A nanobody against a molybdenum cofactor guanylyltransferase

The covered surface lies toward the C-terminus of this Oceanospirillaceae enzyme, where short helical stretches and neighbouring loops mix nonpolar side chains with aspartates. The binder is a nanobody, numbered sequentially along its chain. Every structure and binding outcome here is predicted, and none is measured.

Target: MKLDALILAGGEGRRMGGSDKGLLSLAGRPMIDHLGTRLRDCTEHVWISCREDQAADYTAVADGLLLDEGDSLGPLSGISRALQELSCSHLLITPCDTPLVSLASFRQMIAHSQAAPDQIVVVHDGDYLQTLHLIVPVAKAASLNLFRTTGRRAVRGWLEQEGYVECRCDDPVEFMNINTLDALAAAQALLEGADS

Starting nanobody: QVQLVESGGGLVQAGGSLRLSCAASGIRSGLLVAAWYRQDPGKQRALVARISFDGDTDYDDSVKGRFTISRDNAKNTVHLQMNSLKPEDTAVYYCNAEPLTSGRNYWGQGTQVTVSS

Predicted starting complex, target first:
Amino acid sequence: MKLDALILAGGEGRRMGGSDKGLLSLAGRPMIDHLGTRLRDCTEHVWISCREDQAADYTAVADGLLLDEGDSLGPLSGISRALQELSCSHLLITPCDTPLVSLASFRQMIAHSQAAPDQIVVVHDGDYLQTLHLIVPVAKAASLNLFRTTGRRAVRGWLEQEGYVECRCDDPVEFMNINTLDALAAAQALLEGADS
Amino acid sequence: QVQLVESGGGLVQAGGSLRLSCAASGIRSGLLVAAWYRQDPGKQRALVARISFDGDTDYDDSVKGRFTISRDNAKNTVHLQMNSLKPEDTAVYYCNAEPLTSGRNYWGQGTQVTVSS
Repeated sequence: MKLDALILAGGEGRRMGGSDKGLLSLAGRPMIDHLGTRLRDCTEHVWISCREDQAADYTAVADGLLLDEGDSLGPLSGISRALQELSCSHLLITPCDTPLVSLASFRQMIAHSQAAPDQIVVVHDGDYLQTLHLIVPVAKAASLNLFRTTGRRAVRGWLEQEGYVECRCDDPVEFMNINTLDALAAAQALLEGADS
Repeated sequence: QVQLVESGGGLVQAGGSLRLSCAASGIRSGLLVAAWYRQDPGKQRALVARISFDGDTDYDDSVKGRFTISRDNAKNTVHLQMNSLKPEDTAVYYCNAEPLTSGRNYWGQGTQVTVSS
């Protein structure tokens, strides 16, 4: 298994207060850098899917960028491009706004993918199915492309069609989305608590 | 299925106290933000008190010093201690909460508080 990572940083909803969420400071580092650091420890290459106007900001934190050329029709666009263009066998996908996902959880996902290399792996956090936290075999590229030609954009719809294995990461706090200042403050407090 | 269930409402004399409770079920992550809202007839729900994950609180000016919001993260419950109640505190009170991992706000069905003069 040759595994690359894709961090989803582009598209609608990746901004907070006029700033890119991935660049917001969390515990003295950009939010996306927390993920990038952990993913470098368990994947071959770390890629960021982003808009062209974000490229200069993200070049230093990734091995490469996949640019959305103005077609922000949801996360499947960036995922499809990565599955078609990258030379890996499997792709680990995570959004930039979940900076608390642990290396241990990434390694659990990888173990599930290694045990079932032809299956999509999706995280269940104990409360919810986390449809943007997945490992996808590159062989699924054709299926995803066909799904998208129907005009459907929901990741869950594609996952229901293809089937998947659940990776139970029974610490749902790791998968909190940072969408508000309250969430950012909570994430800061949780990181400080974990260091103690 | 996430559910919020309020309790502790009722009829009380002016100057009295009530303790409202809100139990969240269907969640293992805990709550990011929880709040109590009130609704007067014909009006939209208005914030009374809110509490963040780290315990920071905000209150409507009309209840400061009389009401205290608190949370028990282990039980996923939120409380509103209502002291020195006045007839103008009469309303339906709603619990509102956002789980850490959902990004969605949930509402309870409401509990009536009636303060007689």

Each mutant is made from the best design so far, the incumbent, and compared with it. Swapped residues always belong to the binder.

The first mutant changes Ile27 to Phe in CDR1, and its predicted annotation is affinity-neutral. Both side chains only graze target Asp127, so the ring apparently finds little to grip. The starting design remains the incumbent.

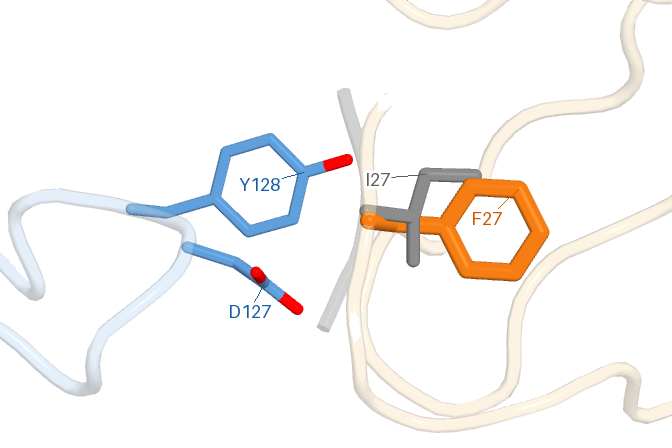
Ile27 to Phe near Asp127 and Tyr128, with the old side chain gray, the new one orange and target residues blue. The close-ups each come from a single predicted structure, whose polar contacts are dashed; some don't hold up in repeat predictions, and the text doesn't count them.

If Arg28 to Leu in CDR1 and Thr101 to Ile in CDR3 were made together, binding would probably be severely compromised. Arg28 hydrogen-bonds to the target's Gly126 backbone and forms a salt bridge with Asp170, while Thr101 rests on target Pro172. Leucine cannot supply those polar side-chain contacts, but either swap could explain why the mutant has no reliable placement.

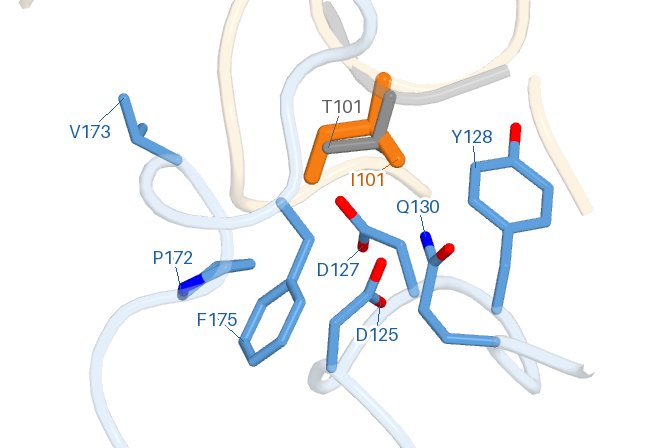
Thr101 to Ile among target Asp125, Tyr128, Pro172 and Phe175.

Predicted affinity following Gly26 to Arg in CDR1 and Asp54 to Tyr in CDR2 turns out lower. The original residues merely brush target Asp127 and Ala185, respectively, and the mutant's position is uncertain, so contacts do not explain the loss.

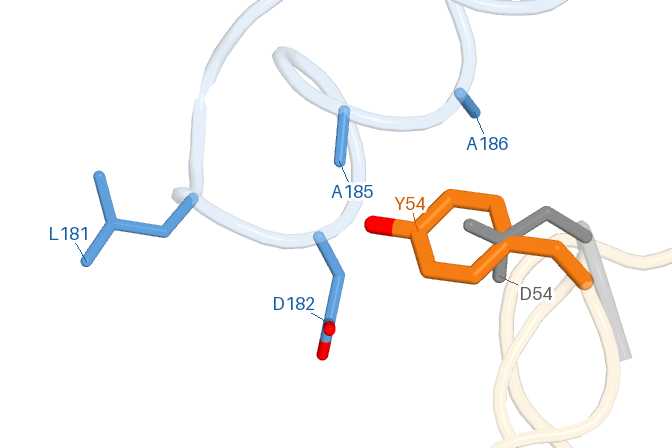
Asp54 to Tyr near target Asp182, Ala185 and Ala186.

For Arg50 to Tyr in CDR2, the predicted annotation is strongly affinity-reducing. Arg50 forms a salt bridge with target Asp182, which neutral tyrosine cannot replace. No dependable complex emerges, suggesting that this pairing anchors the binder.

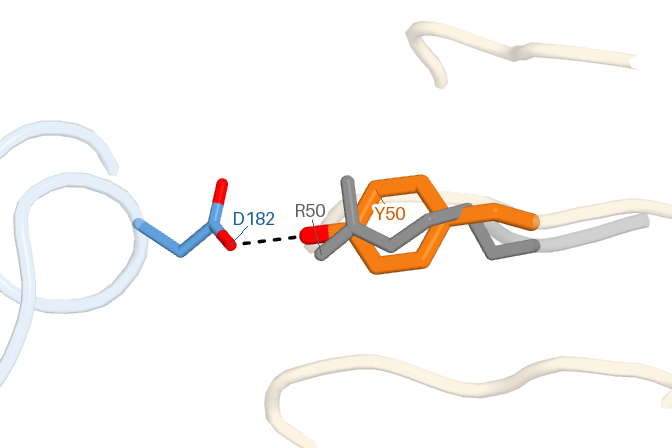
Arg50 to Tyr opposite target Asp182.

If Ser29 to Lys were made in CDR1, binding would probably be little changed. Serine's hydrogen bonds to target Asp127 disappear, while lysine lies against Pro172 and Val173 and neighbouring contacts shift. Gains and losses seem to cancel, and the incumbent stays.

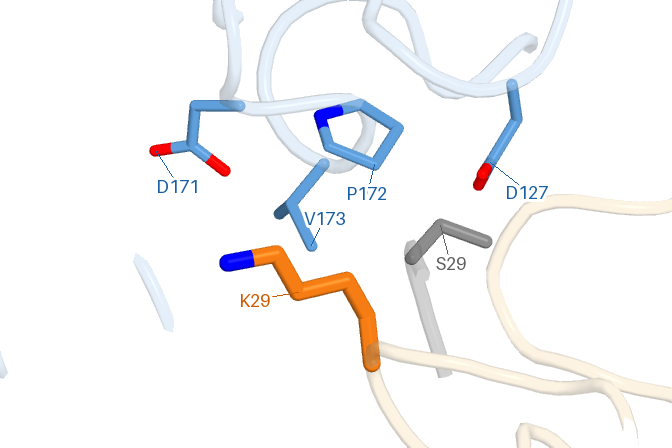
Ser29 to Lys near target Asp127, Pro172 and Val173.

Computed affinity following three CDR1 swaps, Gly26 to Lys, Ile27 to Thr and Leu32 to Phe, turns out far lower. The first two positions skim target Asp127, whereas Leu32 sits against Ala183. A ring might crowd that helix, but the mutant cannot be placed with confidence and no swap is isolated.

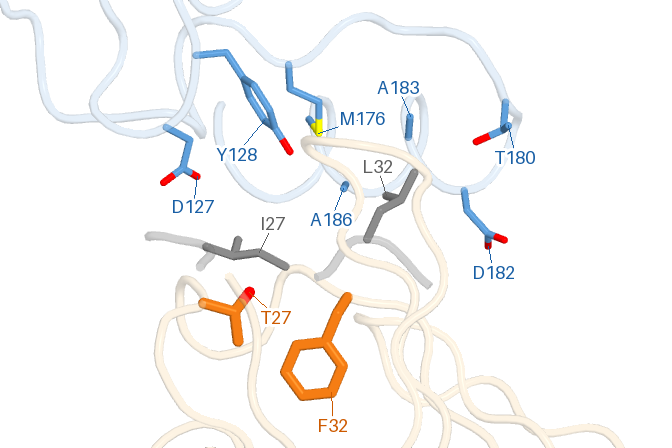
Leu32 to Phe and Ile27 to Thr, with target Asp127, Asp182 and Ala183.

Ser102 to His in CDR3 is annotated as affinity-enhancing in the prediction. Both residues lie against target Tyr128, so the contacts alone do not explain the gain, though an imidazole may offer the aromatic ring a broader face. This mutant becomes the incumbent.

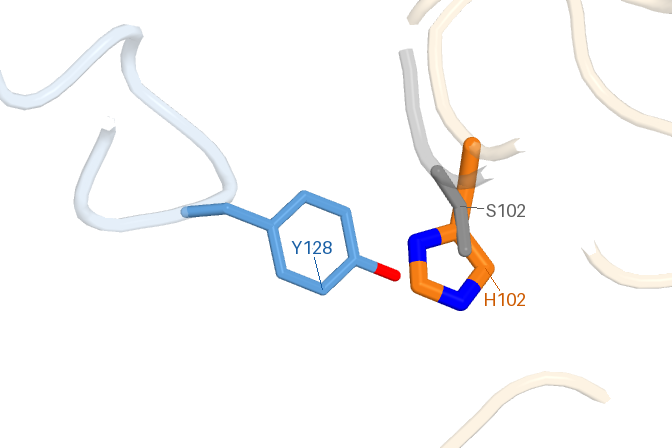
Ser102 to His beside target Tyr128.

If Arg28 to Lys in CDR1 and Phe53 to Leu in CDR2 were combined, binding would probably be badly compromised. In the incumbent, Arg28 now pairs with target Asp127, and Phe53 covers Ala186, Ala189 and Leu190. The swaps preserve charge and hydrophobicity, yet no convincing arrangement results, so shape may matter at either site.

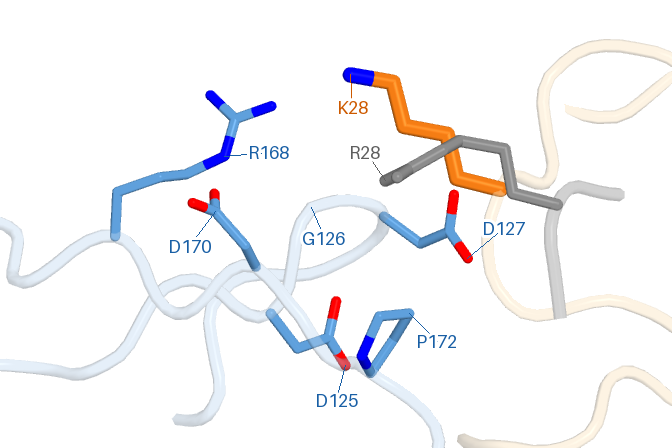
Arg28 to Lys near target Gly126, Asp127 and Asp170.

Predicted affinity following Arg50 to Lys and Asp54 to His, both in CDR2, turns out much lower. Asp54 hardly reaches target Ala185, while Arg50 holds Asp182. Lysine keeps the charge but lacks arginine's reach and forked hydrogen bonding. That could explain the unsettled complex, although histidine may also contribute.

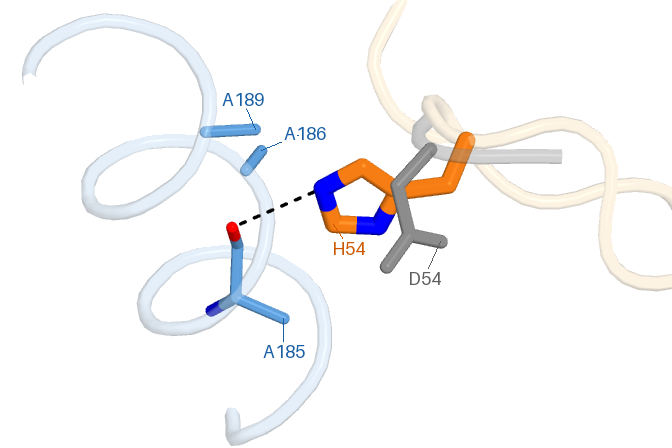
Asp54 to His near target Ala185, Ala186 and Ala189.

The computed annotation for Val33 to Arg in CDR1 is sharply affinity-reducing. Valine fits against target Asp182, and its replacement leaves the binding geometry unresolved. Although the charge looks complementary, a long arginine may crowd an aspartate already paired with the binder's Arg50.

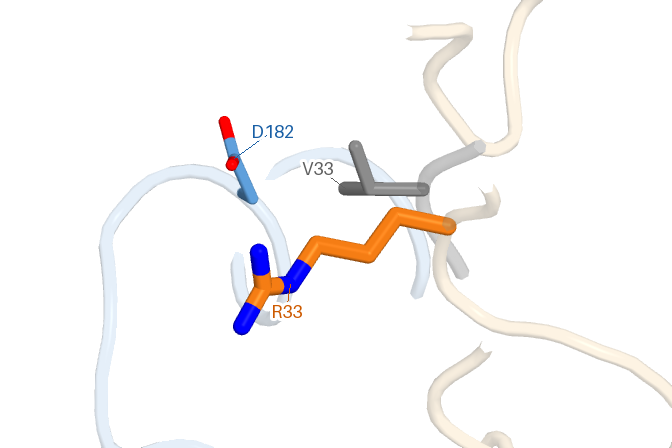
Val33 to Arg beside target Asp182.

If Leu32 to Ser were made in CDR1, binding would probably be greatly weakened. Leucine nestles against target Asp182 and Ala183, and with serine no trustworthy fit is found. The small polar side chain presumably leaves that surface uncovered.

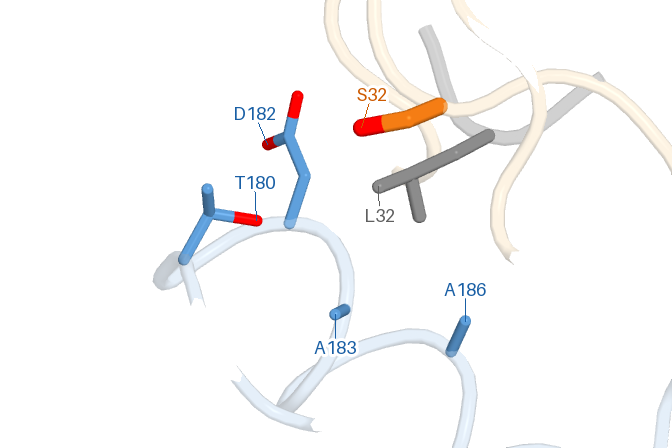
Leu32 to Ser near target Asp182 and Ala183.

Modelled affinity following Arg28 to Lys in CDR1 and Leu100 to Phe in CDR3 turns out lower. Lysine loses the salt bridge to target Asp127 and sits near the like-charged Arg168. Phenylalanine adds Val173 to leucine's contact with Met176, but the binder's Phe53 leaves target Leu190. The losses seem to outweigh the new contacts, with neither swap singled out.

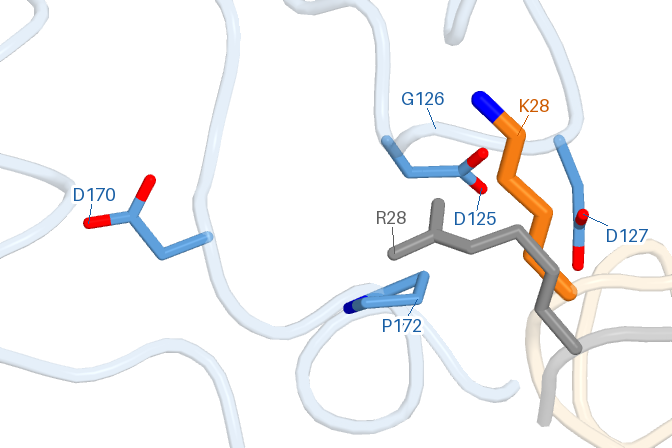
Arg28 to Lys beside target Gly126, Asp127 and Pro172.

For Asp54 to Pro in CDR2 with Leu100 to Glu in CDR3, the predicted annotation is heavily affinity-reducing. Asp54 only skirts target Ala185, but Leu100 leans on Met176. A carboxylate against this nonpolar surface would be costly to strip of water. That remains an inference, since proline arrives too and the mutant's placement is doubtful.

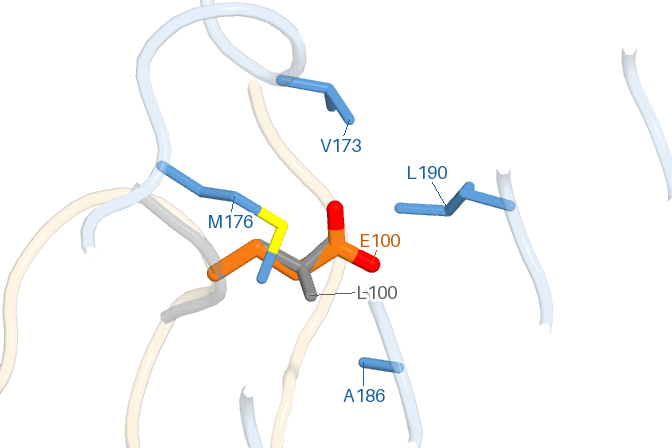
Leu100 to Glu, laid onto the earlier design's pose, near target Val173, Met176 and Leu190.

If Ile27 to Phe and Ser29 to Thr were made together in CDR1, binding would probably be improved. Position 27 has no lasting contact either way. Threonine settles onto target Pro172 and Val173, which serine only brushes in the incumbent, and the binder's Arg28 gains a hydrogen bond to the Asp170 backbone. Threonine is the likelier contributor, though untested alone, and since lysine earlier touched the same pair without benefit, compactness may matter. Both swaps carry forward.

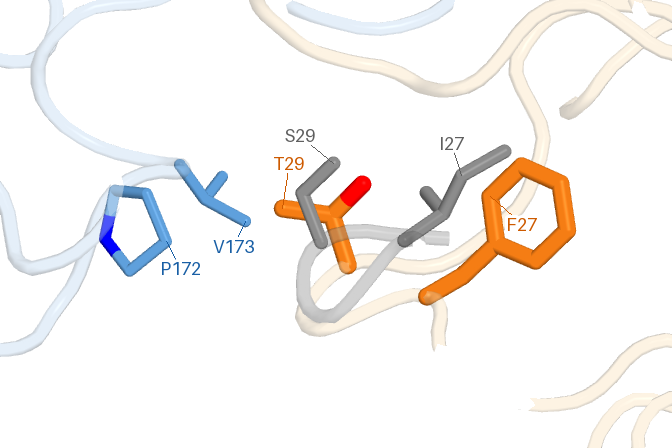
Ser29 to Thr and Ile27 to Phe, with target Pro172 and Val173.

Predicted affinity following Asp54 to Pro in CDR2, with Leu100 to Met and Thr101 to Leu in CDR3, turns out higher. Proline now rests on target Ala185. Methionine extends beyond Met176 to Val173 and Leu190, while leucine adds Asp125 and Phe175 to threonine's contacts with Pro172 and Met176. Arg28 of the binder trades the Asp170 backbone for that of Gly126. Broader nonpolar coverage plausibly explains the shared gain, and proline's presence here points to glutamate as the earlier liability. All three swaps enter the incumbent.

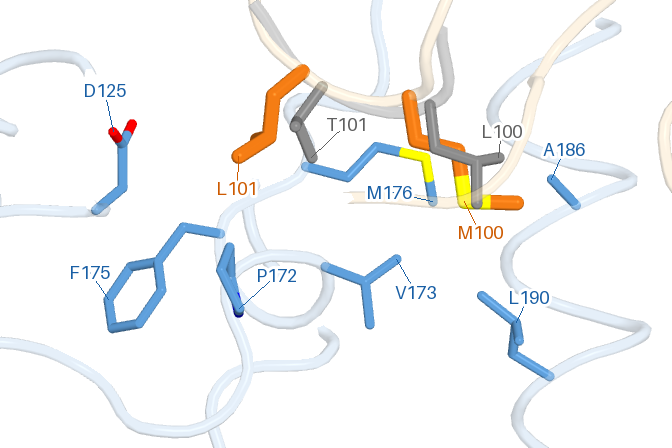
Thr101 to Leu and Leu100 to Met against target Pro172, Val173, Phe175, Met176 and Leu190.

Leu101 to Asn in CDR3 has a predicted annotation of affinity-reducing. Asparagine hydrogen-bonds to target Asp125 and still touches Met176, but gives up Pro172 and Phe175, and the binder's Arg28 loses its salt bridge. The new polar contact apparently cannot repay these losses.

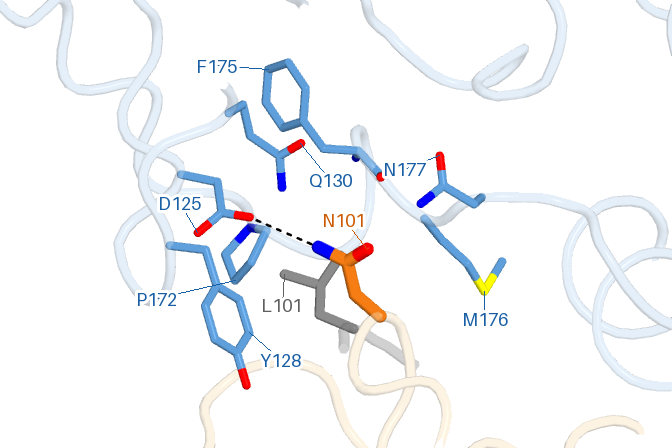
Leu101 to Asn among target Asp125, Pro172, Phe175 and Met176.

If Phe53 to Ser were made in CDR2, binding would probably be severely compromised. The ring spans target Ala186, Ala189 and Leu190, whereas serine scarcely reaches Ala186, and the binder's Met100 also loses Leu190. Small alanines leave an open helical face that seems to need a broad hydrophobic partner.

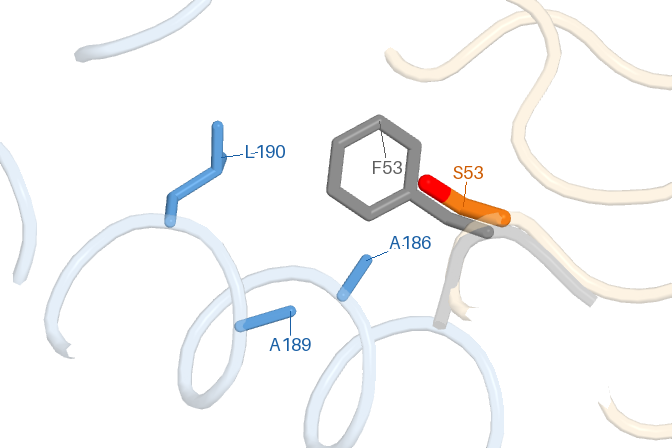
Phe53 to Ser opposite target Ala186, Ala189 and Leu190.

The best design overall carries Phe27, Thr29, Pro54, Met100, Leu101 and His102. It is predicted to bind far better than the starting nanobody, with a confidently modelled interface.

Final nanobody: QVQLVESGGGLVQAGGSLRLSCAASGFRTGLLVAAWYRQDPGKQRALVARISFPGDTDYDDSVKGRFTISRDNAKNTVHLQMNSLKPEDTAVYYCNAEPMLHGRNYWGQGTQVTVSS

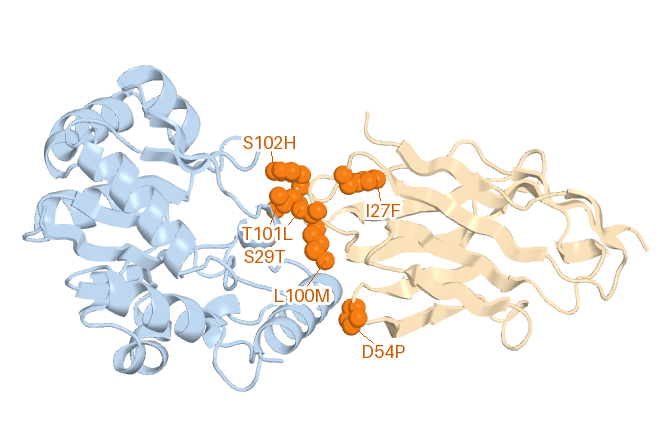
The final complex, with the target pale blue, the binder pale orange and side chains that differ from the start as orange spheres.

The predictions favor a binder that covers this target's nonpolar surface and meets its aspartates with arginines. Arg50 pairs with target Asp182, with Leu32 and Val33 fitted close by, and Arg28 engages Asp127 and the Gly126 backbone. Phe53 supplies a broad ring for the alanine-rich helix, with Pro54 alongside. Hydrophobic Met100 and Leu101, together with compact Thr29, cover target Pro172, Val173, Phe175 and Met176, while His102 lies against Tyr128 and hydrogen-bonds to Asp125. Position 27 contributes little direct contact.

The predictions disfavor serine at binder positions 32 and 53, arginine at 33, tyrosine at 50 and asparagine at 101. More tentatively, because these swaps come only in combination, they argue against glutamate at 100 and against lysine as a stand-in for either arginine.